Mutations of a minibinder against a Chloroflexota response regulatory domain

Target, a response regulatory domain-containing protein from Chloroflexota: MTHVVLIEDDPSMRHLLKIFLEMEQFRTTLIDHFEPNAVIAELQSSQADFLLMDVHLNGANGLALLASVREQQGLKDLKILMTSGEDCEDACLAAGANGFLLKPYAPTDLLTWLRSKDSSLSN

Starting binder, 63 residues: ERRRRRRRRERRRRKREMIAQFIRFLLVRLARRLREGGRERGREELREALEEVLEMYRKYVNF

Predicted complex (target, then binder):
Amino acid sequence: MTHVVLIEDDPSMRHLLKIFLEMEQFRTTLIDHFEPNAVIAELQSSQADFLLMDVHLNGANGLALLASVREQQGLKDLKILMTSGEDCEDACLAAGANGFLLKPYAPTDLLTWLRSKDSSLSN
Amino acid sequence: ERRRRRRRRERRRRKREMIAQFIRFLLVRLARRLREGGRERGREELREALEEVLEMYRKYVNF
Repeated sequence: MTHVVLIEDDPSMRHLLKIFLEMEQFRTTLIDHFEPNAVIAELQSSQADFLLMDVHLNGANGLALLASVREQQGLKDLKILMTSGEDCEDACLAAGANGFLLKPYAPTDLLTWLRSKDSSLSN
Repeated sequence: ERRRRRRRRERRRRKREMIAQFIRFLLVRLARRLREGGRERGREELREALEEVLEMYRKYVNF
């Protein structure tokens, strides 16, 4: 089962995204602490297929965290989708993200992106 | 200061809009799966998820 790690600081949005992703048959792990070394350790141990992360995190910088994740050789195949209320797509892609969604995005936009990148669904 | 407050209000508004959109989408999809699904496994989880999303609907969308 395809595994998505979710980094979202709003409790309501986090809960809705977990319900949504699990309904669509994705295994979902929530991270509620944003220290880079801890996030990287969790990503490595979970063998995640996807990281879904906000650019703006309470007490942290999602773009800086993305850069830190991409410095890890063991995570180079991780598919990373960044989201933001500001159009910072170019910066996200330059830092190594595989995609970007501008908020507010539709649930179908998220699902379409995940399915387009999910190699387990190639058939 | 004024610009910071405006930016915070805009972010809050966009967040509420996206939450409402997800709630509406989930209500339709969860209800449809419960009506159309004959699967015995996972029906209780779907029902519980629907109840949770209905509670959020009452809080965020319908007053």

The site combined a largely hydrophobic helical face of the target (M13, L16, I19, F20, M23) with an acidic loop (E8 to D10) and the stretch from K103 to T108. The binder's first helix made most of the contacts, and its second lay beside target S12, H15, L16 and I19. All structures and binding outcomes described here were computed, and none was measured. Each design was made from, and compared with, the best so far, called the working design.

1. L30Y replaced a binder leucine that packed on target M23. The model indicated impaired binding. Y30 still reached M23, but binder Q21 lost target A106 and P107, while binder F22 picked up A106. The larger ring may have shifted the helix unfavorably.

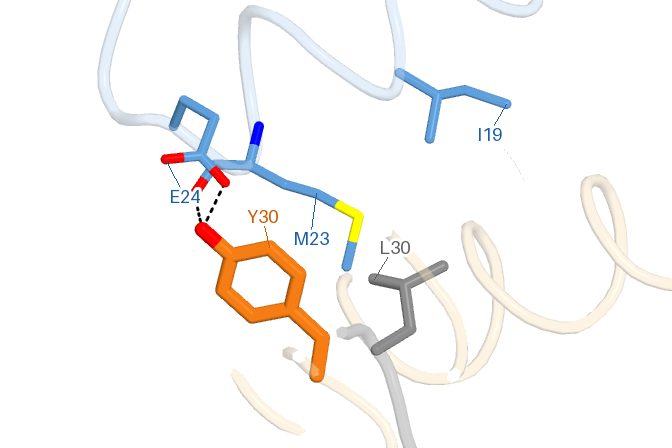
L30Y near target I19, M23 and E24, with the old side chain gray, the new one orange and target residues blue. The close-ups each come from a single predicted structure, whose polar contacts are dashed; only those that persist from model to model count as bonds in the text.

2. Q21M changed a glutamine lying against target A106 and P107. The binder was predicted to hold on about as tightly as the working design. Methionine kept both contacts, which suggested that the amide had contributed little. The mutation was not retained.

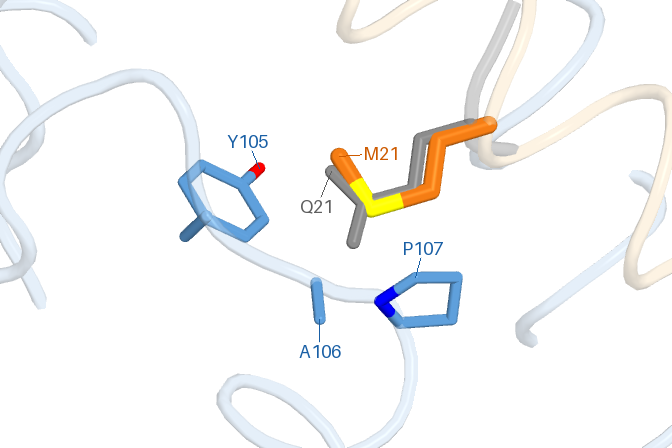
Q21M beside target Y105, A106 and P107.

3. R14S, Q21R and F25P were combined. Binder R14 had touched target P104, Q21 had touched A106 and P107, and F25 had covered F20, P107 and T108. Predicted binding strength fell. S14 made no steady contact, R21 moved to target P104 and Y105, and P25 kept only P107. Trading an aromatic ring for a helix-disrupting proline was a plausible cause, although it was not tested alone.

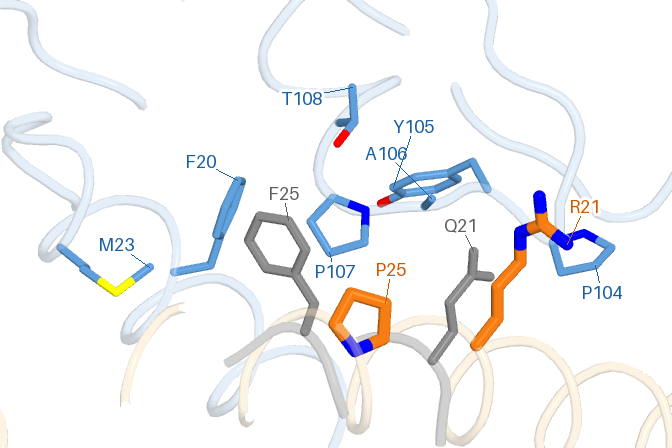
Q21R and F25P with target F20, M23 and P104 to T108.

4. K15R exchanged a lysine that formed a salt bridge with target D10. Modelled binding was unaltered. Arginine made the same bridge, so either cation appeared to suit the acidic loop.

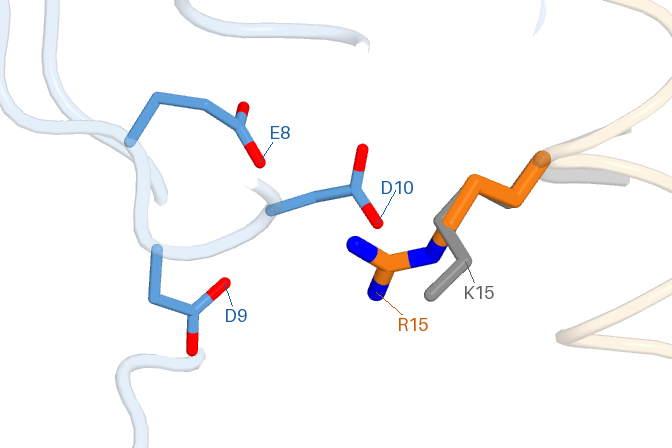
K15R facing target E8, D9 and D10.

5. Q21M, E52D and M56L came together. Binder Q21 had rested on target A106 and P107, E52 had hydrogen-bonded to H15, and M56 had contacted S12 and L16. The binder was predicted to grip more tightly, and this became the working design. M21 lay on target P104 and A106, the shorter D52 both bonded to and packed against H15, and L56 kept L16. Binder A49 also reached target I19. Since Q21M alone had been neutral, the gain probably involved a closer fit of the second helix, though no single mutation could be credited.

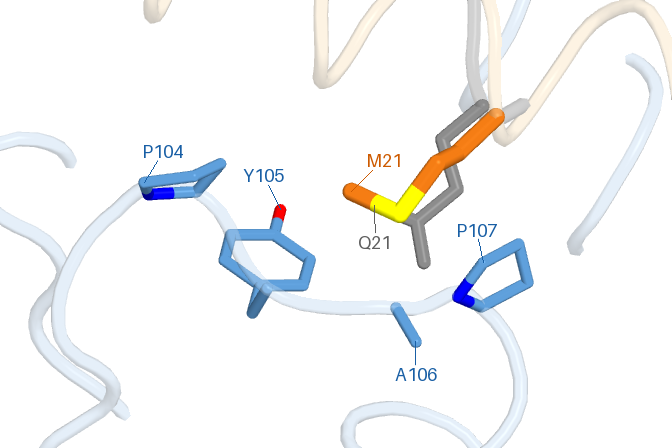
Q21M beside target P104, Y105, A106 and P107.

6. E17G, I19S and L26Q were introduced at once. Binder E17 had only grazed target P104, whereas I19 had packed on M13 and L16, and L26 on L16, I19, F20 and M23. Predicted strength dropped sharply, and the model could not place the binder reliably. Putting two polar side chains against the hydrophobic face was the likely cause, and glycine may also have weakened the helix.

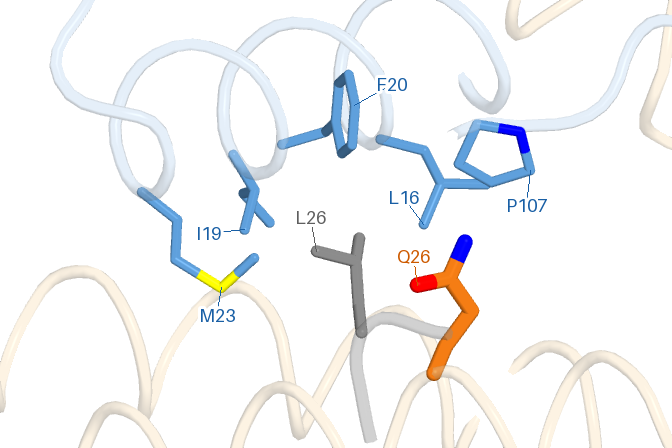
L26Q, overlaid on the earlier design's pose, with target L16, I19, F20, M23 and P107.

7. M18Q altered a methionine that contacted target M13, K103, P104 and Y105. The model indicated improved binding, and the mutation joined the working design. Q18 kept all but K103 and added a hydrogen bond to the backbone of target Y105. Elsewhere, binder R7 formed a salt bridge with target E86 and R11 reached H56, while K15 lost its bridge to D10. A polar side chain may have been better suited to this spot beside exposed backbone.

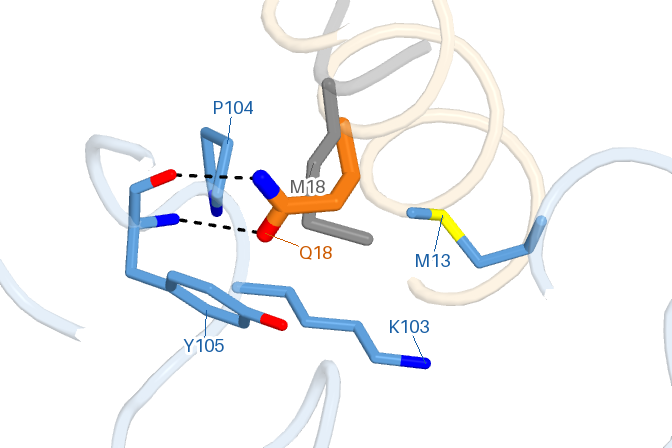
M18Q among target M13, K103, P104 and Y105.

8. V53S replaced a second-helix valine that packed on target L16. The binder was predicted to hold on far more loosely than the working design. Serine scarcely reached target L16 and I19. The effect was large for so small a contact, so the valine may also have helped to hold the binder's helices together.

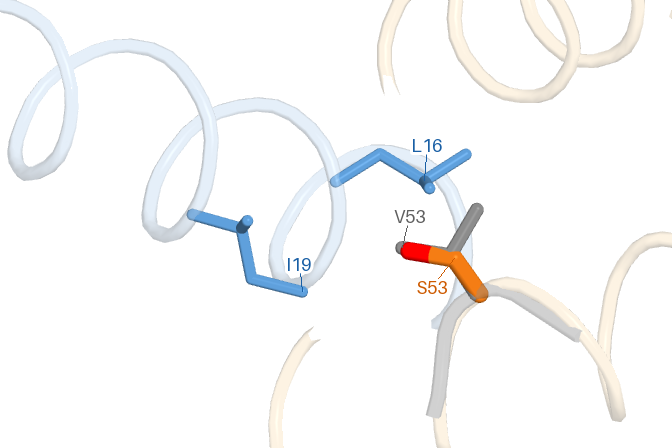
V53S near target L16 and I19.

9. R32K and R43K, at binder positions with no steady target contact, accompanied V53S, which again removed the valine from target L16. Computed binding strength fell steeply. Neither lysine engaged the target, and S53 again made only glancing contact. Given design 8, V53S was probably enough to explain the loss.

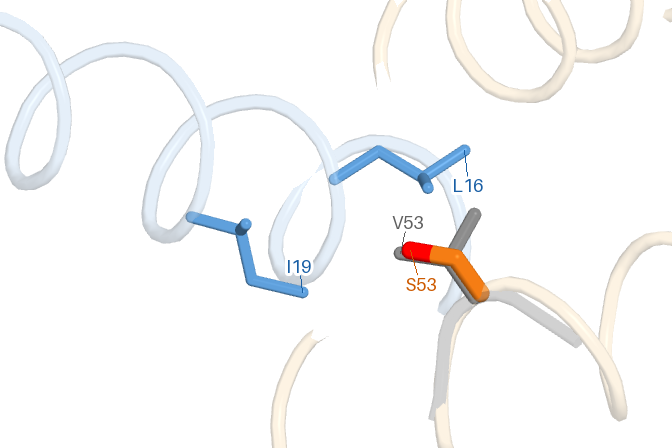
V53S with target L16 and I19.

10. F25Y added a hydroxyl to the ring lying on target F20, P107 and T108. Modelled binding was essentially unchanged, and phenylalanine stayed. Tyrosine kept the same partners, suggesting that the ring did the work and the hydroxyl was merely accommodated.

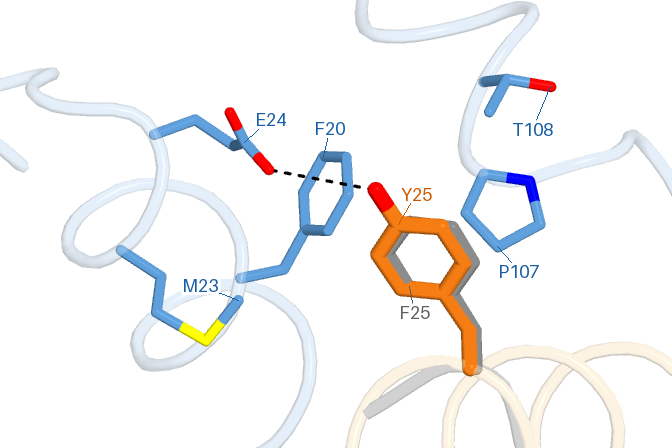
F25Y with target F20, M23, E24, P107 and T108.

11. E17Q removed the charge from a glutamate resting on target P104. The predicted hold was about as tight as before, and the mutation was set aside. Q17 also lay on P104, a contact that apparently did not depend on charge.

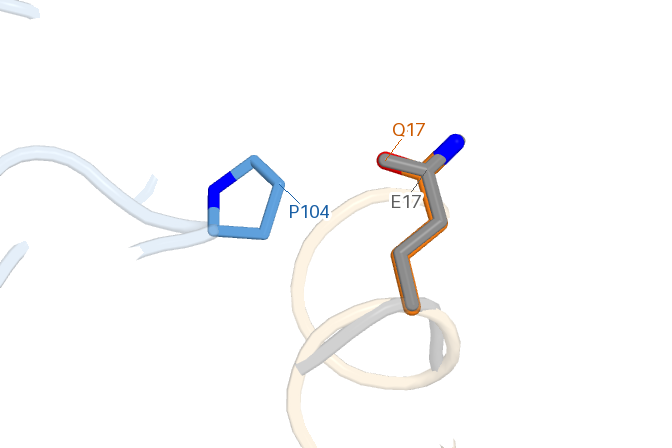
E17Q beside target P104.

12. K15R was tried again, now that the lysine bridged to target E8 and D9 and packed on D10. Predicted strength held level. Arginine formed its salt bridge with D10 instead, so the acidic loop seemed to offer interchangeable partners.

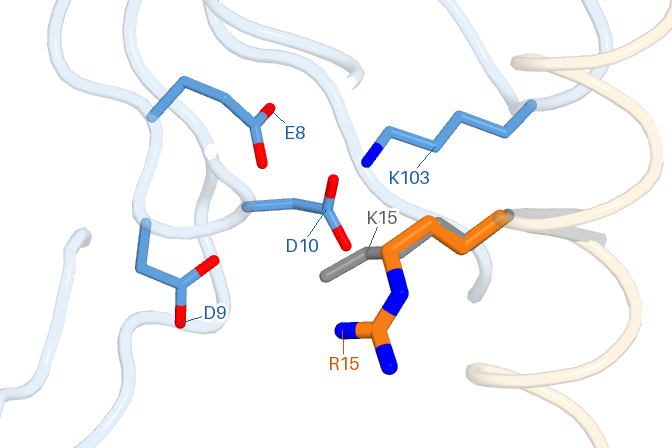
K15R near target E8, D9, D10 and K103.

13. K15R, F25Y and R33L were combined. Binder K15 had engaged the acidic loop, F25 had covered target F20, P107 and T108, and R33 had packed on M23 and hydrogen-bonded to its backbone. The model indicated unaltered binding, and none of the three was kept. R15 bridged to target D9 and D10 but came near the like charge of K103, while Y25 kept the ring's contacts. L33 lay on target M23 without the hydrogen bond, which therefore appeared dispensable in this combination.

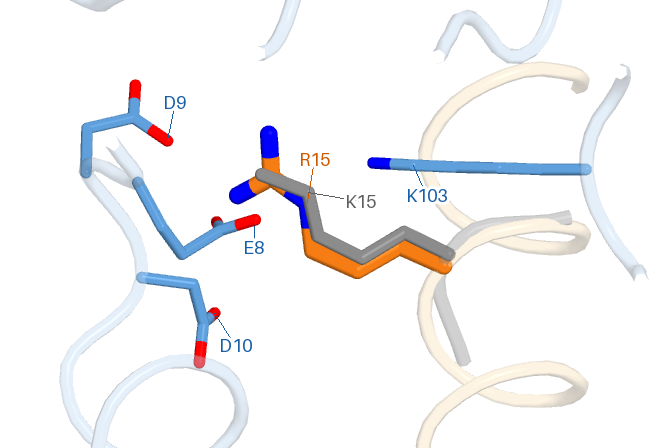
K15R facing target E8, D9, D10 and K103.

14. R7G, F25Y and L26W were made together. Binder R7 had bridged to target E86, F25 had lain on F20, P107 and T108, and L26 had nestled among L16, I19, F20 and M23. The predicted hold was far looser, with no trustworthy bound arrangement. F25Y had been tolerated alone, and design 13 had lost the R7 bridge without evident cost. Crowding by tryptophan was thus the likeliest cause, although an effect of glycine on the helix could not be excluded.

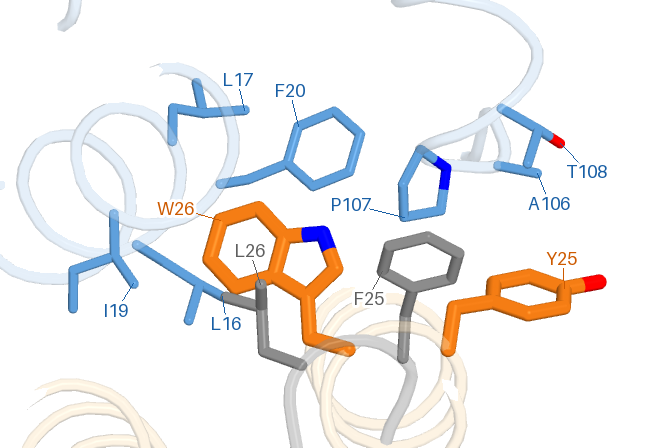
L26W and F25Y with target L16, L17, I19, F20 and A106 to T108.

15. I19Y enlarged a binder isoleucine that packed on target M13 and L16. Predicted binding strength declined. Tyrosine contacted target D10, S12 and M13 and hydrogen-bonded to D10, but left L16. Binder R7 and R11 also lost target E86 and H56, respectively. The new polar contact apparently did not make up for the compact hydrophobic fit of isoleucine.

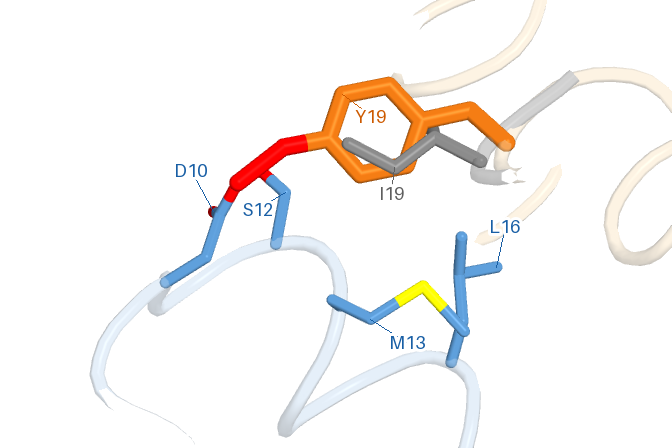
I19Y among target D10, S12, M13 and L16.

16. R14K, E17L and I19F came together. Binder R14 had hydrogen-bonded to the backbone of target G85 and packed on G85, K103 and P104. Binder E17 had touched target P104, and I19 had touched M13 and L16. Modelled binding was impaired. K14 kept only G85, L17 stayed on P104, and F19 added S12 to the isoleucine's contacts. A ring at position 19 may again have been too bulky, but the reduced reach of K14 was another possible cause.

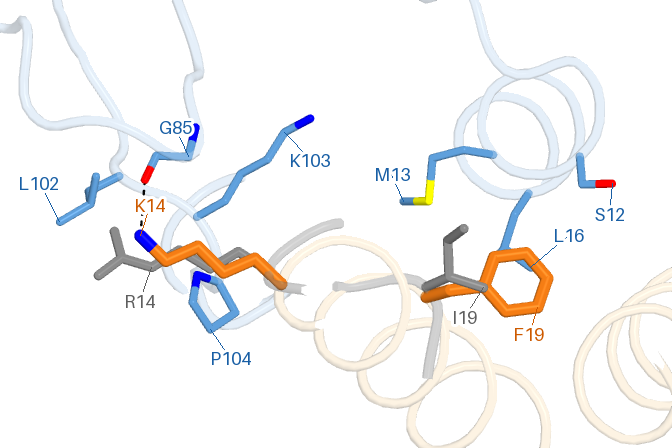
R14K and I19F with target S12, M13, L16, G85 and L102 to P104.

17. Q18S shortened the glutamine that packed on target M13, P104 and Y105 and bonded to the Y105 backbone. The binder was predicted to hold on about as tightly as the working design, which was retained. Serine touched only P104 and made no such bond. The gain in design 7 may therefore have owed more to replacing methionine with a smaller or more polar residue than to that hydrogen bond.

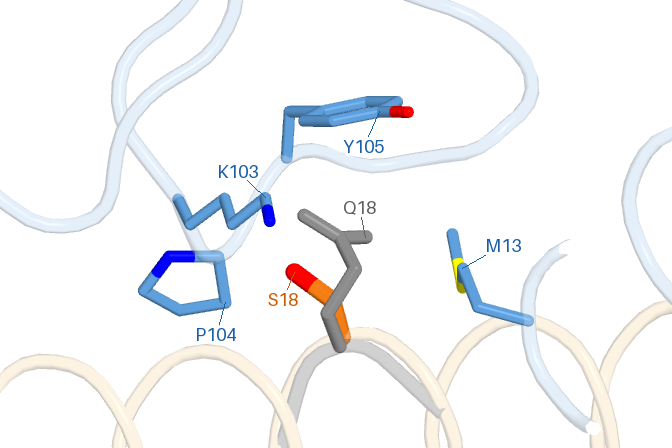
Q18S near target M13, K103, P104 and Y105.

Design 7 was the best overall. It carried M18Q, Q21M, E52D and M56L, had a confidently modelled interface, and was predicted to bind better than the starting binder.

Final binder: ERRRRRRRRERRRRKREQIAMFIRFLLVRLARRLREGGRERGREELREALEDVLELYRKYVNF

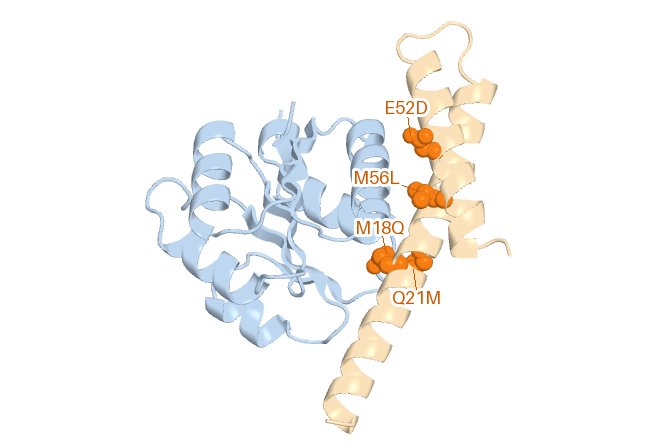
The final complex, with the target pale blue, the binder pale orange and the side chains that differ from the start shown as orange spheres.

The predictions favored well-fitted hydrophobic side chains over target M13, L16, I19, F20 and M23. Binder I19, L26 and V53 supplied compact aliphatic groups there, with L30 at the edge. Binder F22, which was never varied, spanned this face and target Y105 and P107, and either phenylalanine or tyrosine served at position 25.

Around this core, the predictions favored glutamine or serine at binder position 18 and accepted lysine or arginine at 15, opposite the acidic loop. D52 against target H15 and L56 against target L16 were favored as a set with M21. Binder positions 17, 21 and 33 tolerated some substitution. Binder R7, R11 and R14 engaged the target's G85 and E86 loop, although the R7 salt bridge appeared optional.

The predictions argued most directly against serine at binder position 53 and tyrosine at 19 or 30. Evidence from combined mutations also disfavored serine or phenylalanine at 19, proline at 25, and glutamine or tryptophan at 26.